# Editing a minibinder against a bacterial monooxygenase

The target is a bacterial monooxygenase: MTRRVRVLVWHADLGAPEELLETYHQVSRKMAGTAGLLGNELLRSTTEPGTYVLISEWESLAAFRAWDVSDGHLVTVPLRRFRDPRRPGRPFDICEVDAAY

The starting binder: PAFARIFAAVARALRRRLSRSASSSESRRQFLHDLEQELEAVFFTELPKASKEEGLSDKEIRFYTSLFYDFIILMYKELQ

Here is the predicted structure of the unmutated complex.
Amino acid sequence: MTRRVRVLVWHADLGAPEELLETYHQVSRKMAGTAGLLGNELLRSTTEPGTYVLISEWESLAAFRAWDVSDGHLVTVPLRRFRDPRRPGRPFDICEVDAAY
Amino acid sequence: PAFARIFAAVARALRRRLSRSASSSESRRQFLHDLEQELEAVFFTELPKASKEEGLSDKEIRFYTSLFYDFIILMYKELQ
């Protein structure tokens, strides 16, 4: 059946943690009400100082992809400035929830 | 310098993609989305290499990343 999706995006505060948090709030307020978006959280790493993960959850992969190709996807650009440049490979992953408890 | 190296790579990728024109508005939208993804892949490949090799400060990394995304926004405004 249709599986929920979690999109994980690694961020770095780059010496400006308060600016990252403020930007996260501003973007999240603009994202509110997006079709298929169930919510998001900003996580601060306890093992890698200055590193954060933004996790958004979507009703389905189709819902995420519809948003991703829409003009609405540009709402997140202010946060993209904090994407973690030190992470090898891409700074995000798109995961289906394969199991949960 | 890191700026020239990073943004020359982005410019080369852009030039390669612009040699392929889109024929419809839906094709243009998909073209821009694919272009955005390709340019991001190039930028996030080159920035960490330059940072490691040249010792970029946090402020320099933020500035280059902001400049890159300002260009992405401009790309959508001008080519859509």

Every structure and binding effect described here is computed, not measured.

## 1. Glu36Asp

Glu36, on the binder's second helix, hydrogen-bonds to the target's His73 and forms a salt bridge with its Arg80. What happens if this acid is shortened?

Predicted binding is much weaker, and the starting design remains the reference. The mutant has no reliable modelled pose, so its contacts are unknown. Aspartate may lack the reach to serve His73 and Arg80 together.

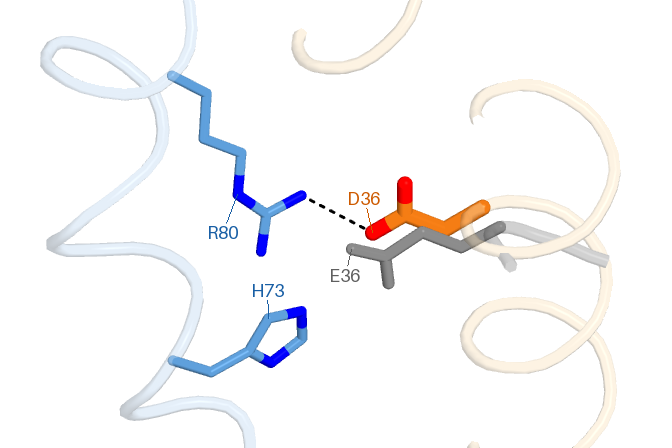
Glu36Asp beside the target's His73 and Arg80, with the old side chain gray, the new one orange and target residues blue. Each close-up shows one of several predicted models, with close polar atoms joined by dashes; the text goes by what most predictions agree on, which may be fewer bonds.

## 2. Pro48His

Further along that helix, Pro48 rests against Pro85 in a target loop. How does histidine compare?

It brings a predicted gain, and the mutant becomes the reference. His48 hydrogen-bonds to the backbone of the target's Pro85 and Arg86 and packs against Arg86 and Pro88. Proline cannot donate such bonds and tends to strain helices, so removing it may help on both counts.

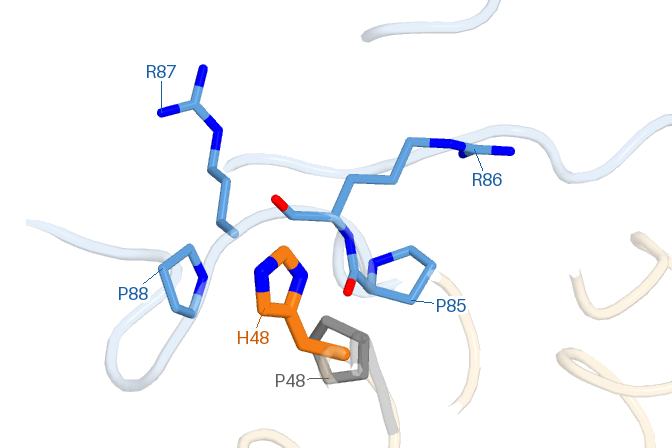
Pro48His with the target's Pro85, Arg86, Arg87 and Pro88.

## 3. Asp58Gly

Asp58, on the binder's third helix, lies against the target's Leu14. What does removing its side chain do?

The edit is expected to reduce affinity and is dropped. Gly58 only grazes Leu14, although the binder's Arg62 picks up the target's Phe82. Lost packing and glycine's poor fit in helices are plausible causes.

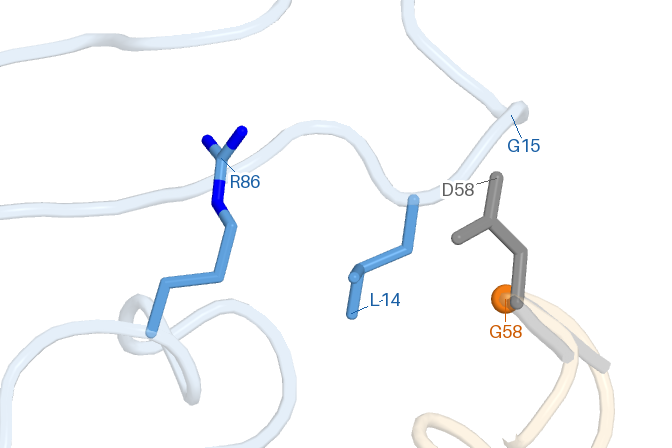
Asp58Gly with the target's Leu14, Gly15 and Arg86.

## 4. His48Ser

His48 bonds to the backbone of the target's Pro85 and Arg86 and leans on Arg86 and Pro88. How does a small hydroxyl group fare here?

Predicted affinity is about the same, and histidine stays. Ser48 retains the Pro85 hydrogen bond and the Pro88 contact while letting go of Arg86. The ring therefore seems dispensable, and histidine's earlier advantage may come from features serine shares.

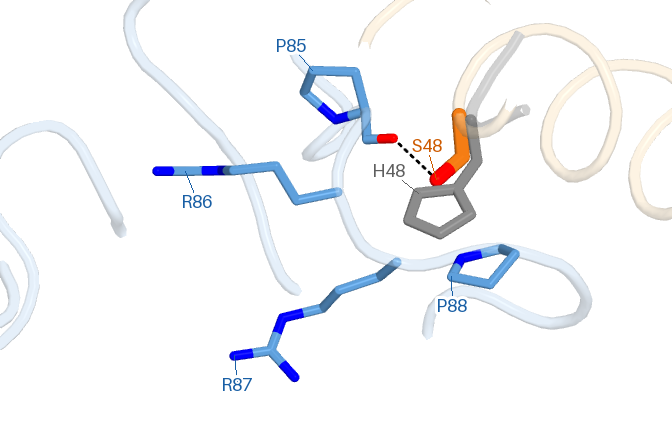
His48Ser with the target's Pro85, Arg86, Arg87 and Pro88.

## 5. Phe44Trp/Ile73Leu

The binder's Phe44, on the second helix, packs against the target's Arg83, while Ile73, on the third, meets its Val77. What follows from a larger ring and a differently branched chain?

Predicted binding is stronger, and both edits enter the reference. Trp44 covers Pro85 as well as Arg83, and Leu73 stays on Val77. The binder's Asp58 and Thr65 gain hydrogen bonds to the target backbone at Gly15 and Arg81 respectively, while His33 and His48 give up some hydrogen bonding. The broad indole may suit the loop, and leucine favors helices, but their contributions cannot be separated.

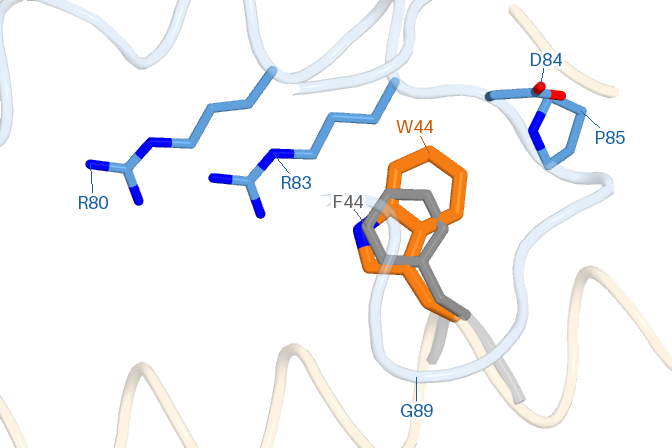
Phe44Trp with the target's Arg80, Arg83, Asp84, Pro85 and Gly89.

## 6. Trp44Tyr/Leu47Trp

The binder's Trp44 touches the target's Arg83 and Pro85, and Leu47, a turn away, also touches Pro85. What if tryptophan moves to 47, with tyrosine in its old place?

The result is a large predicted loss, and the reference stands. The new rings keep the same partners, but the binder's His48 trades its backbone bond at Pro85 for one at Arg86 and stops packing on Arg86. Crowding could be shifting the loop, though the contacts hardly explain so large a drop.

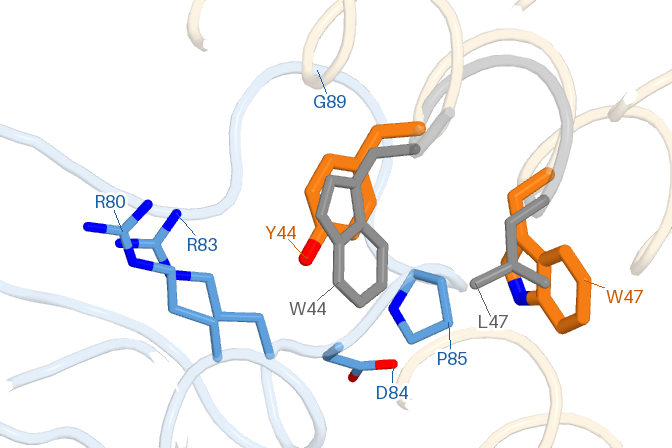
Trp44Tyr/Leu47Trp with the target's Arg80, Arg83, Asp84, Pro85 and Gly89.

## 7. Arg62Asp/Tyr69Arg

On the binder's third helix, Arg62 packs against the target's Leu14 and pairs with its Glu19, while Tyr69 lies across its Val77, Arg80 and Arg81. How does this rearrangement of charge fare?

Predicted affinity is lower, so neither edit is kept. Asp62 stays on Leu14 and swaps Glu19 for a salt bridge with Arg81. Arg69 touches the target's Val77 and Pro78 but brings positive charge near Arg81. That repulsion and the missing aromatic ring may outweigh the new bridge.

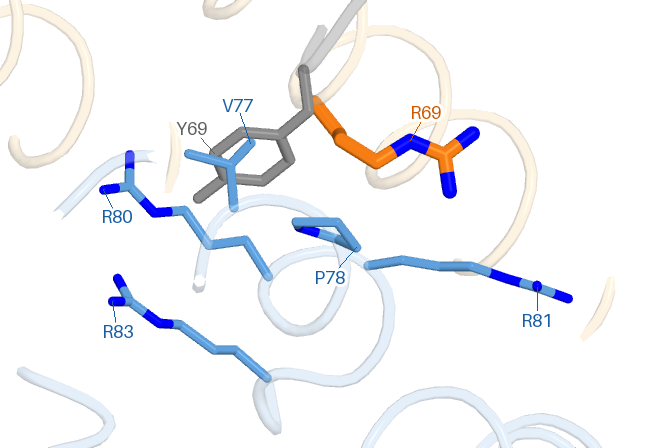
Tyr69Arg with the target's Val77, Pro78, Arg80, Arg81 and Arg83.

## 8. Arg29Lys/Glu36Lys

The binder's Arg29, on the second helix, forms a salt bridge with the target's Asp71, and Glu36 engages its His73 and Arg80. What does lysine do at both positions?

Predicted binding is far weaker, and the reference is unchanged. Lys29 scarcely reaches the target's Val69 and Asp71. Lys36 still packs on His73 but sets its positive charge beside Arg80. Turning attraction into repulsion probably hurts, as may losing the Asp71 bridge.

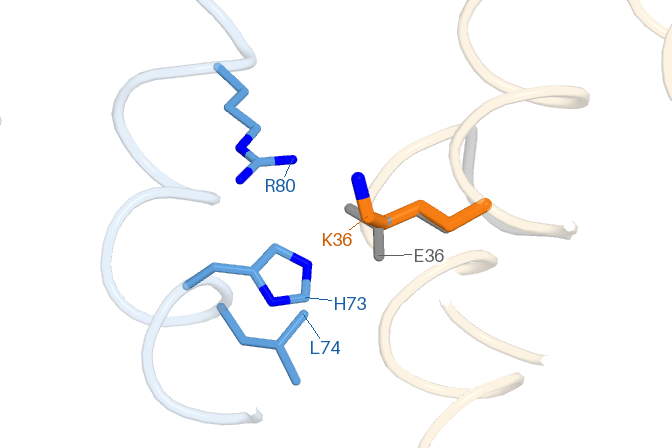
Glu36Lys with the target's His73, Leu74 and Arg80.

## 9. His33Val/Tyr76Leu

The binder's His33, on the second helix, bonds to the backbone of the target's Asp68 and packs on its Val69. Tyr76, on the third, rests on the target's Leu74. How do aliphatic side chains compare?

They give a predicted loss and are set aside. Leu76 maintains the Leu74 contact, whereas Val33 only brushes Val69. Valine's short side chain cannot hydrogen-bond, which offers one explanation, though losing the tyrosine ring could also matter.

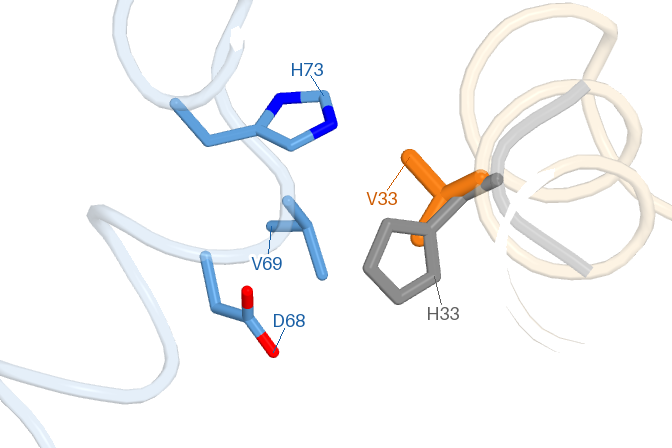
His33Val with the target's Asp68, Val69 and His73.

## 10. Gln37Phe/Arg62Glu

Gln37, on the binder's second helix, hardly meets the target's Asp68, while Arg62 contacts its Leu14 and Glu19. What comes of a ring at 37 and an acid at 62?

The pair is expected to reduce affinity sharply and is not retained. Phe37 finds the target's Arg90, but Glu62 leaves Leu14 and sits near the like-charged Glu19. Unlike Asp62, it forms no compensating bridge to Arg81, which may help explain the steeper loss.

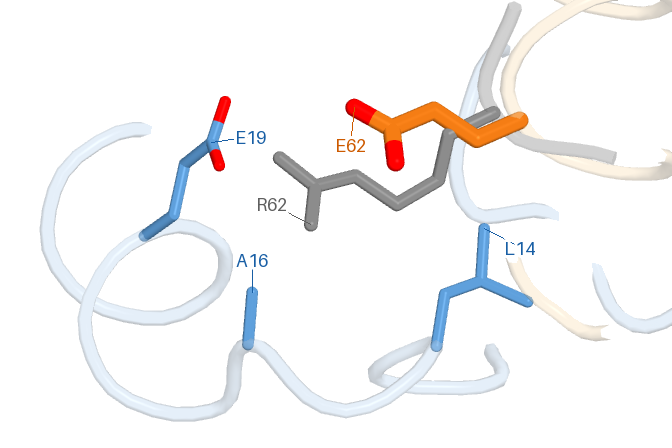
Arg62Glu with the target's Leu14, Ala16 and Glu19.

## 11. Glu36Ile/Gln37Ala

The binder's Glu36 holds the target's His73 and Arg80, while Gln37 sits at the fringe of its Asp68. What happens when both become nonpolar?

Predicted binding is weaker, leaving the reference in place. Ile36 just skims the target's Leu74, and Ala37 has no lasting contact. The binder's Tyr76 gains a hydrogen bond to the target's Asp71, and Arg62 exchanges Glu19 for Ala16. Since Gln37 touched so little, the missing carboxylate at 36 is the likelier cause.

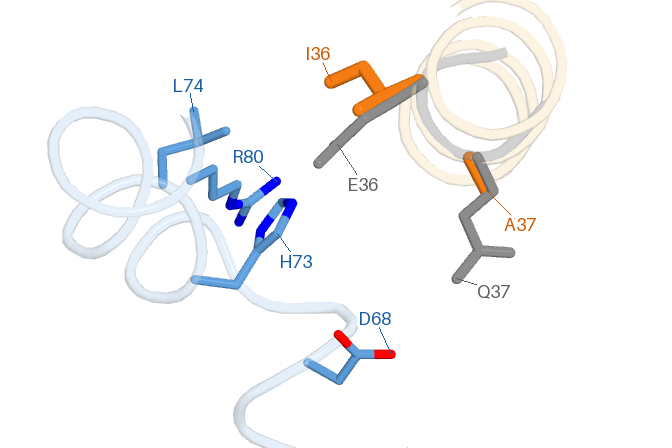
Glu36Ile/Gln37Ala with the target's Asp68, His73, Leu74 and Arg80.

## 12. Glu36Asp/Leu47Gly

Here the binder's Glu36, partner of the target's His73 and Arg80, is shortened, and Leu47 loses the side chain that touches the target's Pro85. What is the combined effect?

Predicted affinity is lower, and the mutant is discarded. Asp36 keeps the Arg80 bridge but loses His73, Gly47 hardly contacts Pro85, and the binder's Arg29 parts from the target's Asp71. This fits the idea that aspartate lacks reach. The loss is milder than for Glu36Asp alone, but the reference has changed, so glycine cannot be credited with a rescue.

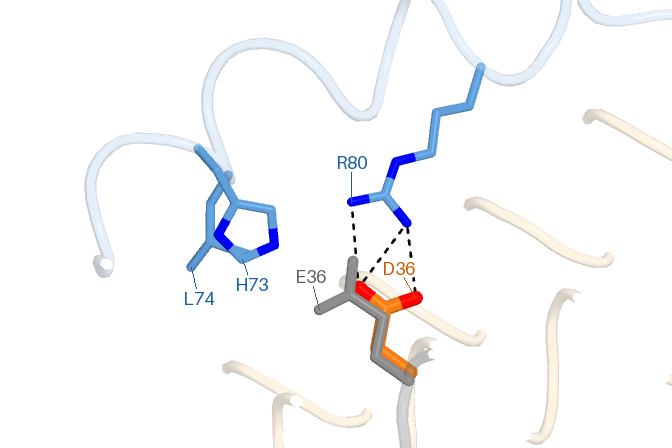
Glu36Asp with the target's His73, Leu74 and Arg80.

## 13. Gln37Glu/Arg62Tyr

The binder's Gln37 is marginally in touch with the target's Asp68, and Arg62 packs on its Leu14 and pairs with its Glu19. How do glutamate and tyrosine fare?

Predicted binding is essentially unchanged, and so is the reference. Tyr62 packs against the target's Leu14 and Phe82 and hydrogen-bonds to Glu19, while Glu37 puts negative charge near Asp68. Either both edits are tolerated or a benefit at 62 offsets a cost at 37.

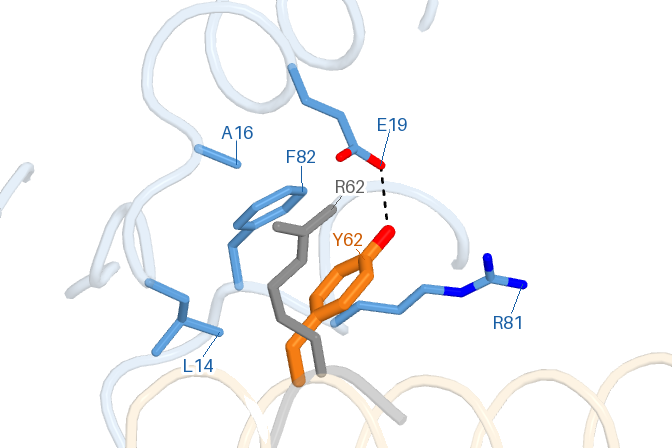
Arg62Tyr with the target's Leu14, Ala16, Glu19, Arg81 and Phe82.

## 14. Glu36Ile/Leu47Gln

The binder's Glu36 makes polar contacts with the target's His73 and Arg80, and Leu47 makes a nonpolar one with its Pro85. What if their polarities are reversed?

A large predicted loss follows, and neither edit carries forward. Ile36 sits only loosely by the target's His73, Leu74 and Arg80, while Gln47 still touches Pro85. The binder's Thr65 also loses its bond to the target's Arg81 backbone. Removing the acid probably costs again, and a polar amide against proline may add to it.

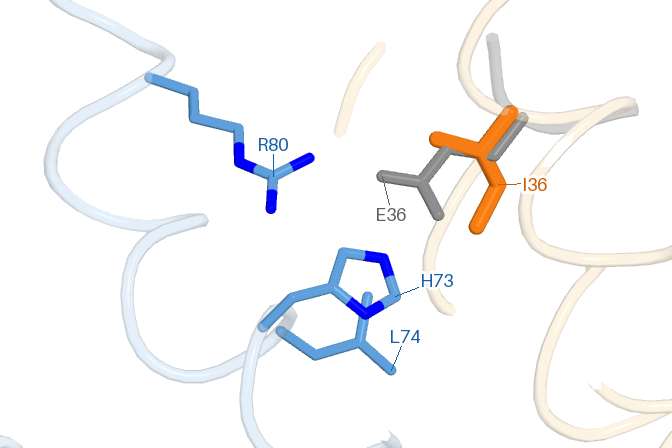
Glu36Ile with the target's His73, Leu74 and Arg80.

## 15. Thr65Tyr/Leu73Ala

On the binder's third helix, Thr65 packs against the target's Arg81 and bonds to its backbone, while Leu73 touches the target's Val77. What results from enlarging one and trimming the other?

Predicted affinity holds about level, and the reference is retained. Tyr65 spans the target's Leu14, Arg81 and Arg83 and bonds to the Arg83 backbone, but Ala73 loses steady contact. The binder's Trp44 leaves Arg83 and picks up the target's Asp84, Arg90 and Pro91. Packing gained and lost may simply balance.

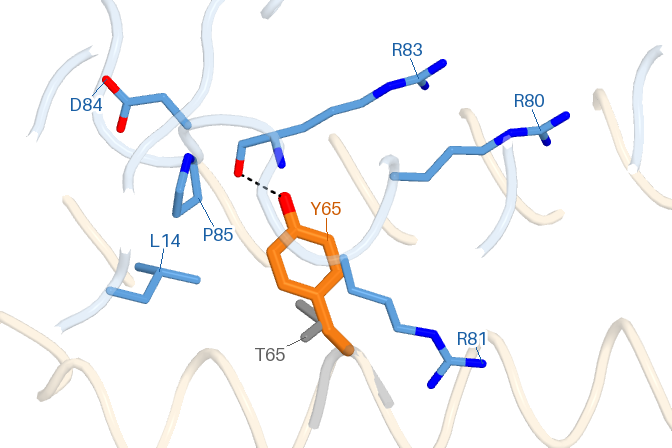
Thr65Tyr with the target's Leu14, Arg80, Arg81, Arg83, Asp84 and Pro85.

## 16. Arg62Tyr/Tyr76Asp

The binder's Arg62 contacts the target's Leu14 and Glu19, and Tyr76 covers its Leu74. What happens with tyrosine at 62 and an acid at 76?

Predicted binding is much weaker, so both edits are dropped. Tyr62 again bonds to Glu19 and packs well. Asp76 still touches Leu74 but lies near the target's negative Asp71, and the binder's Glu36 loses its Arg80 bridge. Because Tyr62 appeared in an earlier mutant without a net loss, suspicion falls mainly on Asp76.

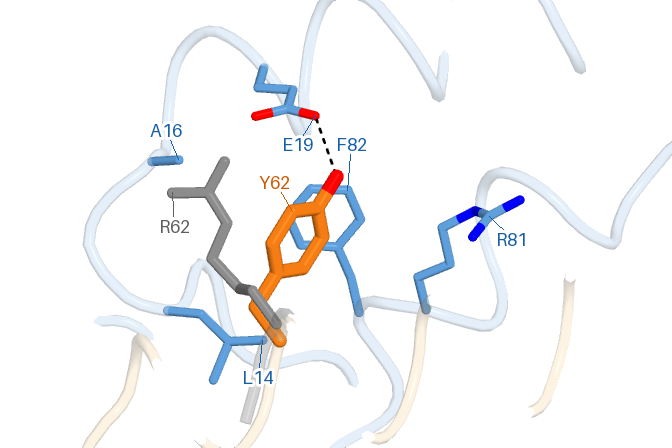
Arg62Tyr with the target's Leu14, Ala16, Glu19, Arg81 and Phe82.

## 17. Ser24Glu/Ser51Ile

Neither Ser24, in a binder loop, nor Ser51, on the second helix, touches the target consistently. What do glutamate and isoleucine do there?

They are expected to enhance affinity, and the mutant becomes the reference. Glu24 still makes no steady contact, but Ile51 packs on the target's Pro85. The binder's His48 shifts its packing from Arg86 to Pro85, Asp58 exchanges its Gly15 bond for a salt bridge with Arg86, and Arg62 trades Glu19 for Ala16. Fuller nonpolar cover of Pro85 is a plausible reason, although neither edit is tested alone.

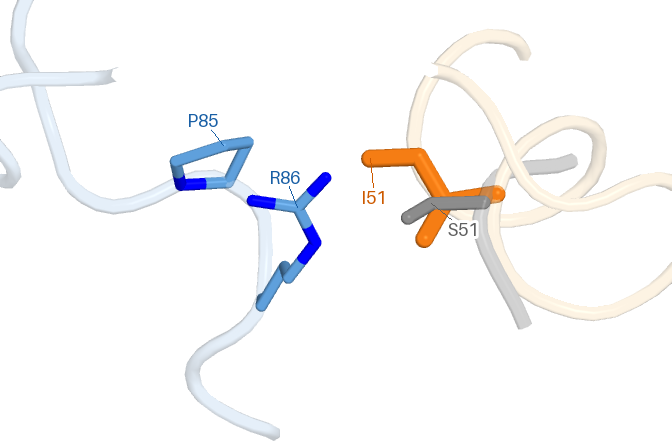
Ser51Ile with the target's Pro85 and Arg86.

## What this target wants

The best design carries Ser24Glu/Phe44Trp/Pro48His/Ser51Ile/Ile73Leu. Its interface is confidently modelled, and its predicted binding is far stronger than the starting design's.

Its sequence: PAFARIFAAVARALRRRLSRSASESESRRQFLHDLEQELEAVFWTELHKAIKEEGLSDKEIRFYTSLFYDFILLMYKELQ

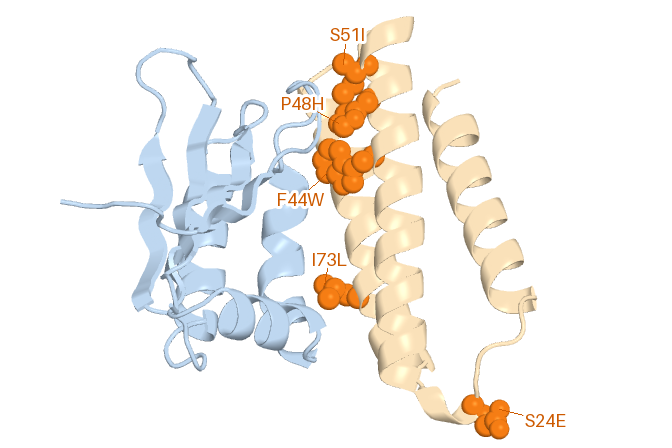
The final complex, with the target pale blue, the binder pale orange and side chains that differ from the start as orange spheres.

The predictions most consistently favor glutamate at binder position 36, reaching the target's His73 and Arg80; every mutant replacing it fares worse. The accompanying salt bridges join the binder's Arg29 to Asp71, Glu40 to Arg80 and Arg83, and Asp58 to Arg86, though Glu40 is never varied.

Around the target's Pro85, they favor nonpolar cover from the binder's Trp44 and Ile51, with Leu47 retained and histidine or serine at 48. Elsewhere they favor keeping the binder's His33 by the target's Asp68 and Val69, Tyr69 across Val77, Arg80 and Arg81, and Tyr76 on Leu74. Position 62 appears to accept arginine or tyrosine against the target's Leu14.

The predictions disfavor proline at binder position 48, glycine at 58, positive charge at 36 or 69 near the target's arginines, and acids at 62 or 76. Much of this evidence comes from paired edits, so it is firmer for the combinations than for any single residue.